# Substitutions in a minibinder against a DUF4402 domain-containing protein

The target is a DUF4402 domain-containing protein from Bacteriovoracales.

Target sequence: MKVLILLLISISSYSKPIKVTQVQDLEFGILVQGDSSKIIPPNSNNPNSAVFDVTGDKNTSYSILLPTQMSISLNGSGSNPIIINNFKSVPAAGANGLLDKKGRQTIGIGATLTSINVTQPPGNYFGTFTVDVIY

Starting binder: QDPNASGGPPTARLILSIPDEGALDAQAERLVEEAKEEVRRRGTPAAERDLENLDRNLAEFKERMRKRREAAQ

In silico complex, binder last:
């Protein structure tokens, strides 16, 4: 009976929840009205890419889910949106995540900023996005 | 406080600055200082790295504009 209770506790804690921690924002830098689209590569060594650290069960694979499209807006207000698309990651999105022997992996994420209208209002544009990871 | 304690999946910001025409360098400096204040206000674990990257992007922009001004002469 008591050994079985210990085993039940072990079973309940065996699957460590997968957790994602933000490490770096996705920064398109400073562009001017009329500039063409800009691609941020997904390398985690790229200071402009978004970076997330993943923790969970060691030596376990997981899936990476990225947004299809979103927008950034003037002061994050929803006004004057600019489209962000073509999100990409390293490791690639889908079932390509693999936690190392310490239960860790770093994801680099890039995306494409679509062209800036010649009439786009000046200011700071913000948005947020999430990365979903699942076993 | 733990920024991941909000109960939702963690988020990253996307940041773009578009300076007003005329005195582009001064406008970009102002926008970067405003963006840095937003990064500091939110207090994310990556704040220092994100602040450094905003400064790097400003320096790169100024150099790009200097080269464009030289090429136009």
């Amino acid at each position: 009976m008591k050994v079985l209770i210990l085993l039940l506790i072990s079973i309940s804690s065996y699957s460590k929840p997968i957790k994602v921690t933000q490490v770096q924002d996705l920064e398109f830098g400073i562009l001017v009205q009329g500039d063409s689209s800009k691609i941020i590569p997904p390398n985690s060594n790229n200071p402009n890419s978004a970076v997330f650290d993943v923790t969970g069960d060691k030596n376990t694979s997981y899936s990476i889910l990225l947004p299809t499209q979103m927008s950034i807006s003037l002061n994050g207000s929803g006004s004057n949106p600019i489209i962000i698309n073509n999100f990409k990651s390293v490791p690639a999105a889908g079932a390509n995540g693999l936690l190392d022997k310490k239960g860790r992996q770093t994801i680099g994420i890039g995306a494409t900023l679509t062209s800036i209208n010649v009439t786009q209002p000046p200011g700071n544009y913000f948005g947020t996005f999430t990365v979903d990871v699942i076993y | 406080q733990d920024p991941n304690a909000s109960g939702g999946p963690p988020t990253a910001r996307l940041i773009l600055s578009i300076p007003d025409e005329g005195a582009l360098d001064a406008q970009a400096e102002r926008l970067v200082e405003e963006a840095k204040e937003e990064v500091r206000r939110r207090g994310t674990p990556a704040a220092e790295r994100d602040l450094e990257n905003l400064d790097r992007n400003l320096a790169e922009f100024k150099e790009r504009m200097r080269k464009r001004r030289e090429a136009a002469q």

All structures and outcomes here are computational predictions, untested by experiment.

## Step 1: Ser17 to Asp

Changing Ser17 to Asp in the binder's strand decreases predicted affinity. Aspartate keeps the backbone hydrogen bonds to target Gly29 and Leu31 but loses serine's hydrogen bond to target Asn124, which may explain the decline. The starting binder remains the working design.

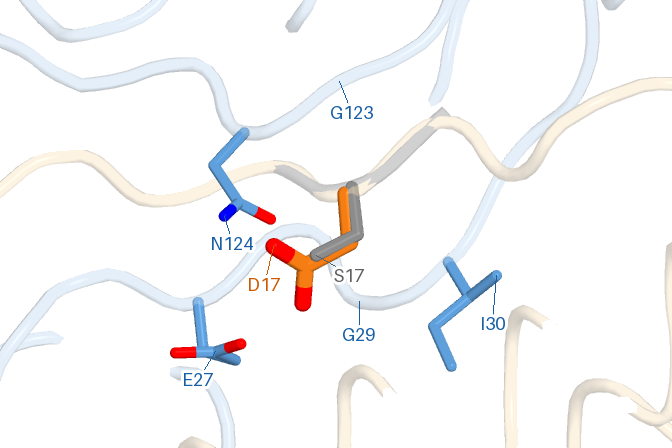
Ser17 to Asp, with the old side chain gray, the new one orange, and target residues including Ile30 and Asn124 blue. Throughout, dashed lines are the polar contacts of just the one model drawn; the text follows the consensus of the predictions, so the two can differ.

## Step 2: Asn53 to Trp

The predicted effect of Asn53 to Trp, in the binder's second helix, is negative. A hydrogen bond to the backbone of target Pro47 gives way to one with target Gln24, and the binder shifts, perhaps to accommodate the large ring. Asn53 stays.

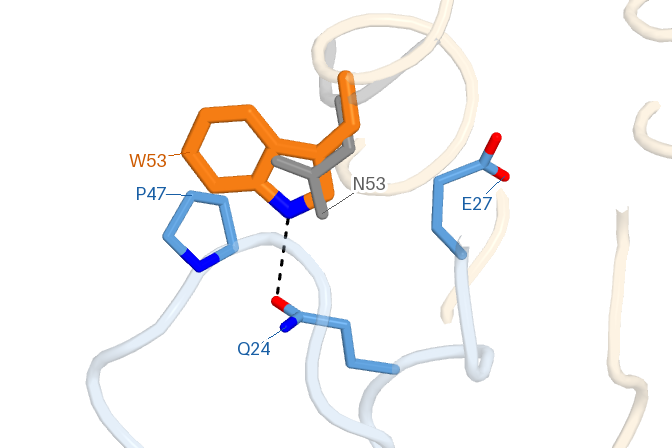
Asn53 to Trp beside target Gln24, Glu27 and Pro47.

## Step 3: Ala12 to Ile

Ala12 to Ile, in the strand, leaves predicted affinity about unchanged and is not kept. Alanine touches target Phe52 and Phe129. With isoleucine the strand slides, placing residue 12 in the hydrophobic pocket that binder Leu14 occupied, lined by target Leu26, Phe28, Met70, Ile72 and Ile84. Exchanging similarly sized occupants may gain little.

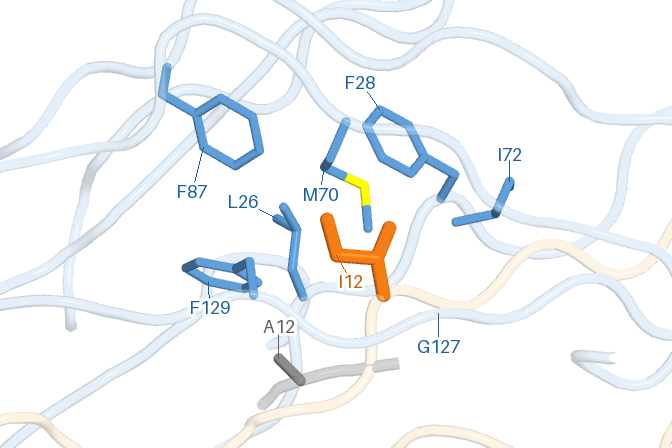
Ala12 to Ile among target Leu26, Phe28 and Met70, with the old binder overlaid on the new pose.

## Step 4: Leu31 to Met

With Leu31 to Met in its first helix, the binder is predicted to bind far more weakly. Leucine rests against target Gly123 and Asn124. The methionine variant cannot be placed reliably on the target, so contacts cannot explain the loss. Leu31 is retained.

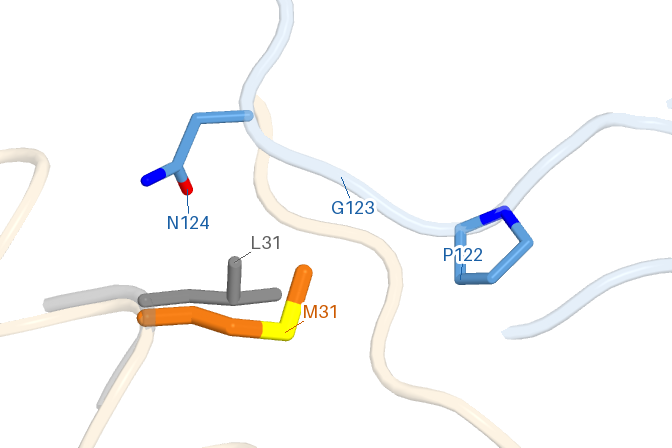
Binder Leu31 to Met with target Pro122, Gly123 and Asn124.

## Step 5: Leu16 to Asn

Predicted affinity decreases when the strand's Leu16 becomes Asn. Leucine sits among target Phe28, Leu31, Ile72 and Leu113, whereas asparagine, in a different binding arrangement, hydrogen-bonds to target Gln33. A polar amide probably suits the hydrophobic pocket poorly, and the substitution is dropped.

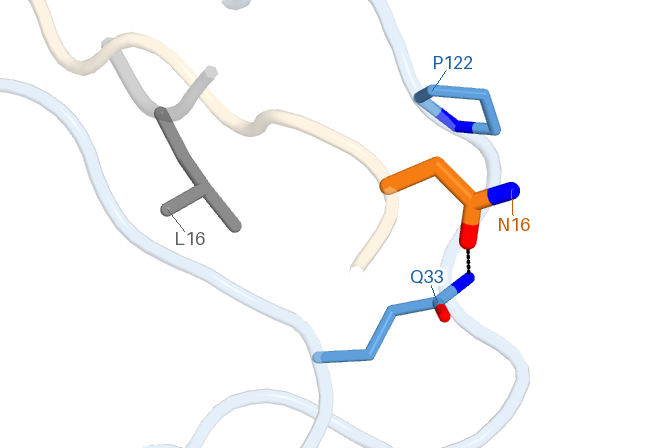
Leu16 to Asn near target Gln33 and Pro122, with the old binder overlaid on the new pose.

## Step 6: Leu31 to Tyr

Binder Leu31 to Tyr has a negative predicted effect and is discarded. Tyrosine preserves leucine's contacts and adds target Pro122, while the salt bridge to target Asp25 passes from binder Arg13 to Arg42. These changes offer no clear reason for the decline.

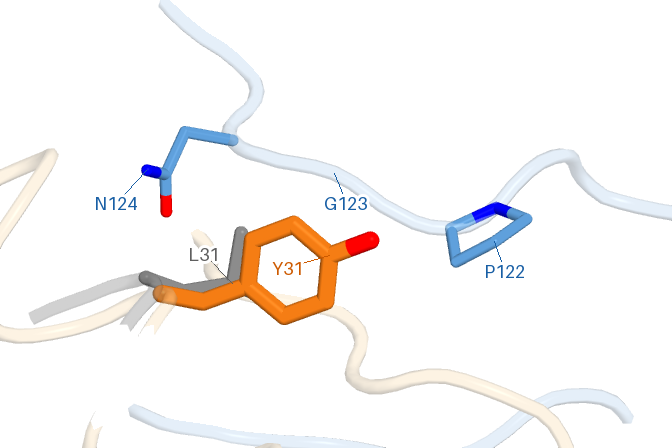
Binder Leu31 to Tyr against target Pro122, Gly123 and Asn124.

## Step 7: Leu14 to Tyr

The strand variant Leu14 to Tyr is predicted to bind more weakly. Leucine fills the pocket around target Leu26, Met70 and Phe129, but tyrosine moves along to target Leu31, Leu113 and Tyr125 as the binder shifts. Its larger, polar-tipped ring may not fit the original site. Leu14 stays.

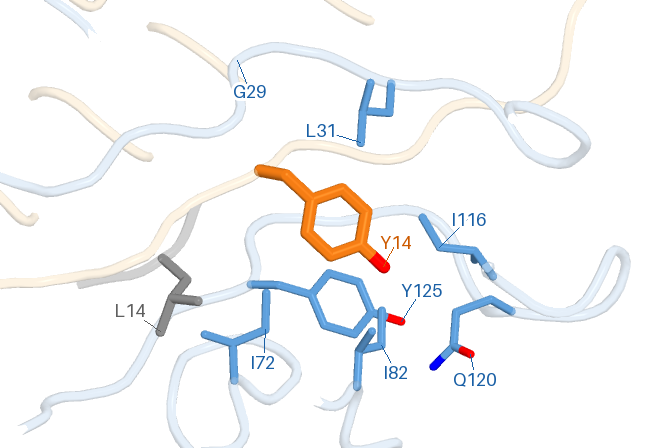
Leu14 to Tyr among target Leu31, Ile72 and Tyr125, with the old binder overlaid on the new pose.

## Step 8: Asp50 to Asn

Asp50 to Asn, in the second helix, increases predicted affinity. Aspartate lies close to the negative charges of target Asp25 and Glu27. The neutral amide likely relieves that repulsion, while keeping the hydrogen bond to Asp25's backbone and adding one to its side chain. This variant becomes the working design.

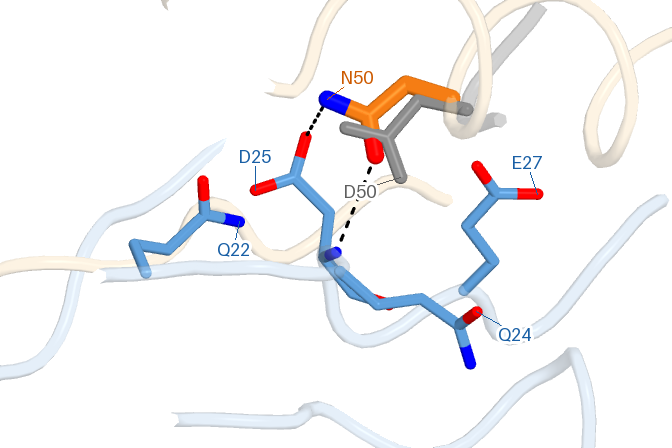
Asp50 to Asn beside target Asp25 and Glu27.

## Step 9: Asn50 to Trp

At the same position, Asn50 to Trp decreases predicted affinity. Tryptophan trades the hydrogen bonds with target Asp25 for one with target Glu27, and the binder shifts. Neutrality alone seems insufficient, with a compact polar group fitting better. Asn50 remains.

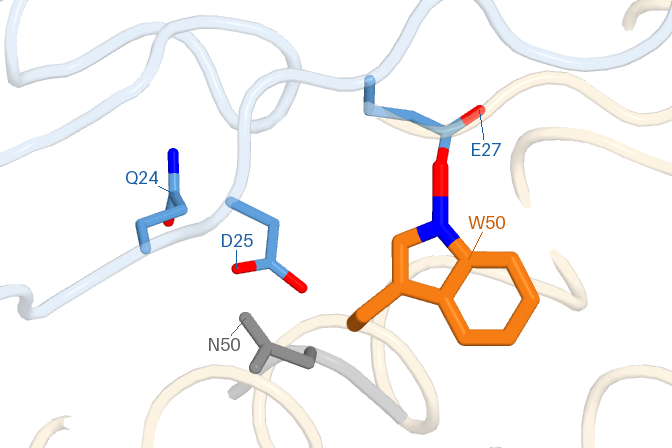
Asn50 to Trp near target Gln24, Asp25 and Glu27.

## Step 10: Ala12 to Val

The predicted effect of Ala12 to Val is positive, and it joins the working design. The strand slides by two residues, so position 12 pairs with the backbone of target Gly127 instead of Phe129 and enters the pocket of target Leu26, Phe28 and Met70.

Isoleucine made the same move without benefit, so sliding alone seems insufficient. The smaller valine may fit better, although isoleucine was tried before Asn50 was present.

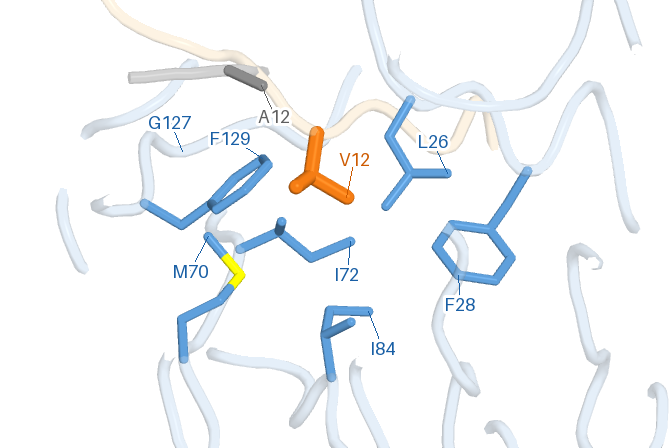
Ala12 to Val among target Leu26, Phe28 and Phe129, with the old binder overlaid on the new pose.

## Step 11: Arg13 to Lys

Predicted affinity decreases sharply with Arg13 to Lys in the strand. Arginine forms a salt bridge with target Glu27 and hydrogen bonds to target Asn124 and the Phe28 backbone. Lysine loses these and pairs with target Asp25 instead. Arginine's reach and branched hydrogen-bonding group appear to matter beyond its charge, and it is retained.

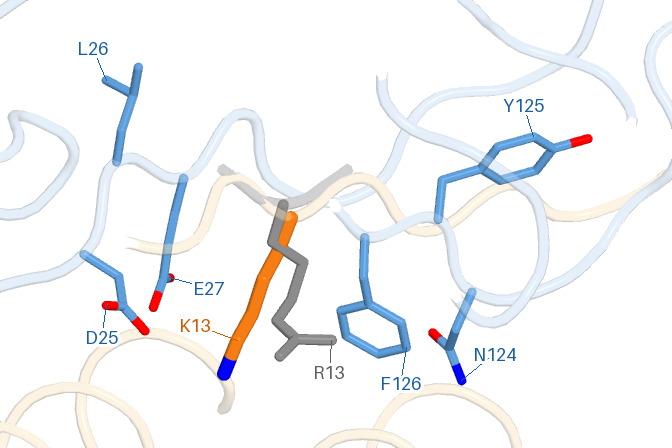
Arg13 to Lys with target Asp25, Glu27 and Asn124.

## Step 12: Pro10 to Ala

With Pro10 to Ala in the strand, the binder is predicted to bind more tightly. Both residues contact target Phe52 and Phe129, but binder Pro3 and Asn4 now form backbone hydrogen bonds with target Ile18 and Tyr135, respectively. Removing proline's rigid ring may let strand pairing extend toward the binder's N-terminus. Ala10 is carried forward.

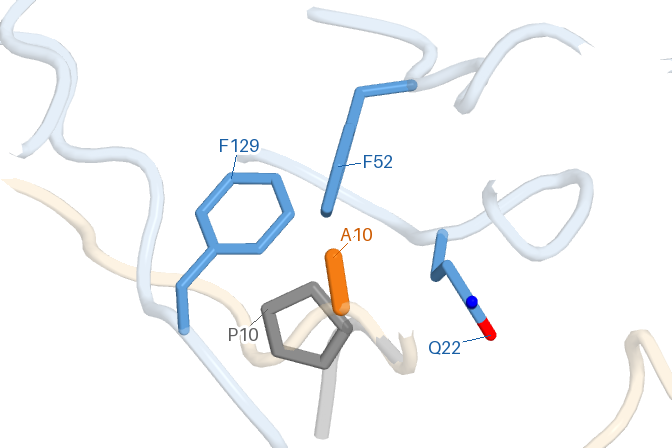
Pro10 to Ala beside target Gln22, Phe52 and Phe129.

## Step 13: Ala5 to Ser

Ala5 to Ser, near the binder's N-terminus, has a neutral predicted effect. Alanine only grazes target Ile18, Val133 and Ile134, and serine's closer contact with Ile134 apparently adds little. The working design keeps Ala5.

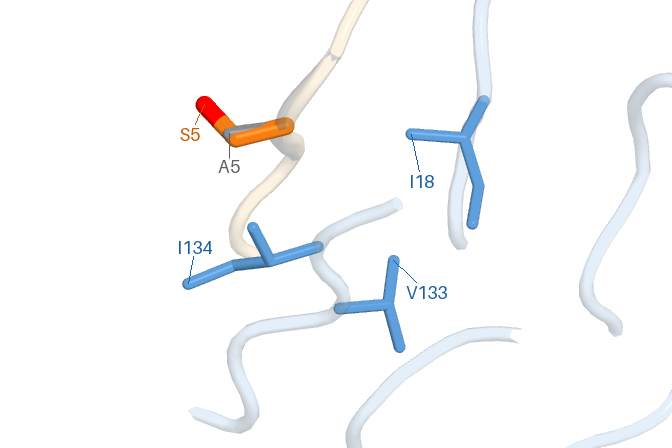
Ala5 to Ser near target Ile18, Val133 and Ile134.

## Step 14: Ser17 to Val

Predicted affinity increases with Ser17 to Val, which is adopted. In the shifted strand, serine pairs with the backbone of target Leu31 and Gln33. Valine preserves this pairing and adds nonpolar contact with target Val32. That contact and valine's preference for strands plausibly both help.

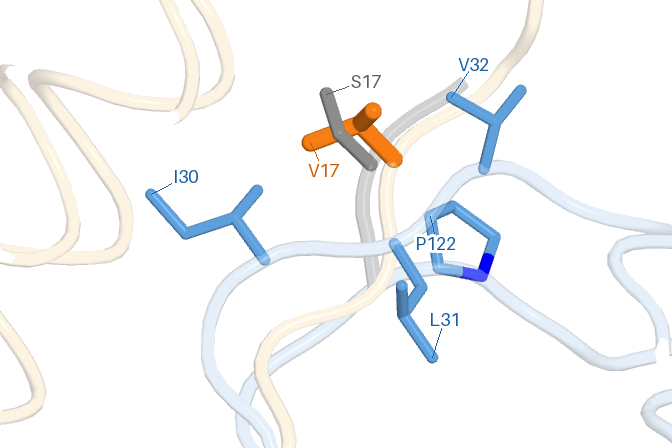
Ser17 to Val beside target Ile30, Leu31 and Val32.

## Step 15: Pro9 to Trp

Pro9 to Trp in the strand makes little difference to predicted affinity and is not kept. Tryptophan lies against target Thr128 and Thr130, which proline only brushes. Covering these small polar residues may be worth little.

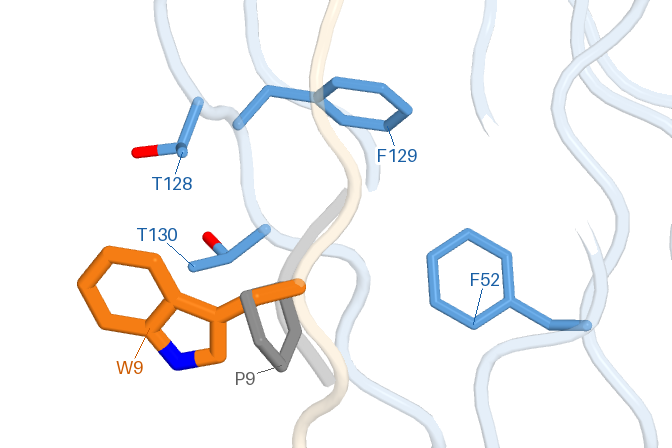
Pro9 to Trp near target Thr128, Phe129 and Thr130.

## Step 16: Pro9 to Leu

The Pro9 to Leu variant is predicted to bind about as tightly as the working design. Like proline, leucine makes only glancing contact around target Thr128 and Thr130, suggesting a tolerant position. Pro9 stays.

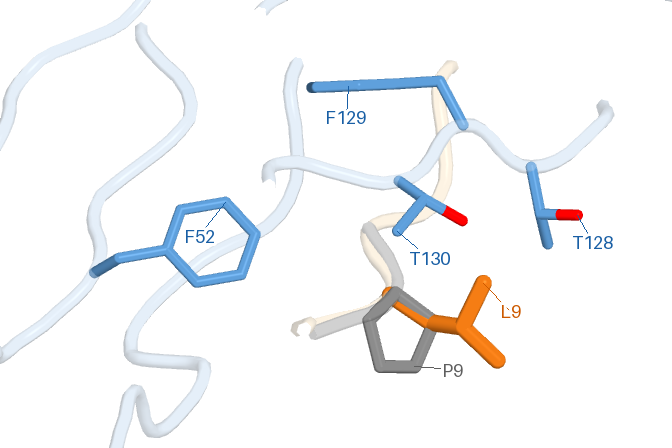
Pro9 to Leu near target Phe52, Thr128 and Thr130.

## Step 17: Leu16 to Val

Leu16 to Val leaves predicted affinity essentially level and is not adopted. Valine keeps leucine's contacts with target Gln33, Ile116, Pro122 and Tyr125 but loses target Leu31, Val32 and Gln120. New contacts from binder Leu14 to target Ile116 and binder Val17 to target Ile30 may compensate.

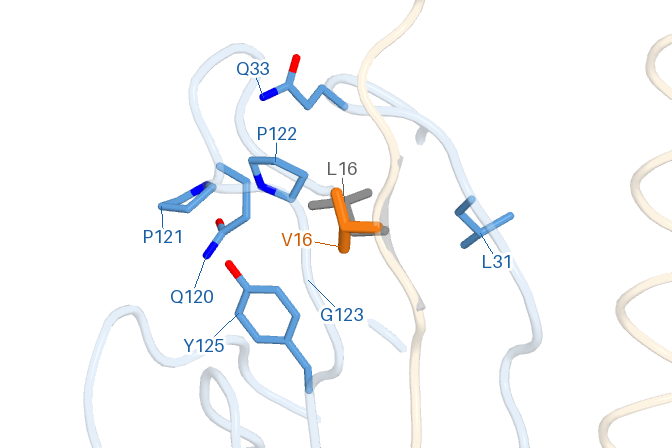
Leu16 to Val among target Gln33, Pro122 and Tyr125.

## The resulting design

The best design combines Pro10 to Ala, Ala12 to Val, Ser17 to Val and Asp50 to Asn. It is predicted to bind far more tightly than the starting binder, and its interface is modelled with confidence.

Final binder: QDPNASGGPATVRLILVIPDEGALDAQAERLVEEAKEEVRRRGTPAAERNLENLDRNLAEFKERMRKRREAAQ

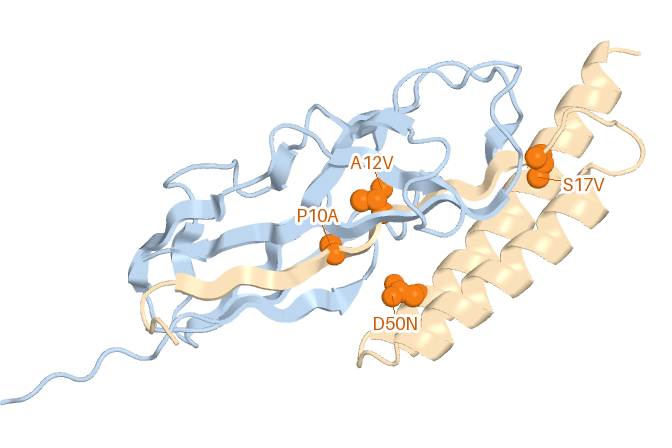
The final complex, with the target pale blue, the binder pale orange and the substituted side chains as orange spheres.

## What the target wants from a binder

The predictions favor a long binder strand that pairs with target backbone on both sides, along Leu26 to Gln33 and Gly123 to Tyr135. Alternating nonpolar side chains, binder Ala10, Val12, Leu14 and Leu16, fill the hydrophobic groove between them. Alanine is preferred to proline at position 10, and valine at 17 adds contact with target Val32. From the helices, binder Ala28, Leu58 and Phe61 cover target Ile30, though no step tests them.

At the target's acidic Asp25 and Glu27, the predictions favor arginine at binder position 13 and a compact neutral amide at 50. They disfavor lysine at 13, aspartate at 17 or 50, tryptophan at 50 or 53, and methionine or tyrosine at 31. Tyrosine at 14 and asparagine at 16, both tried before the strand slid, also lower predicted affinity. Binder positions 5 and 9 tolerate the substitutions tried but offer no predicted gain.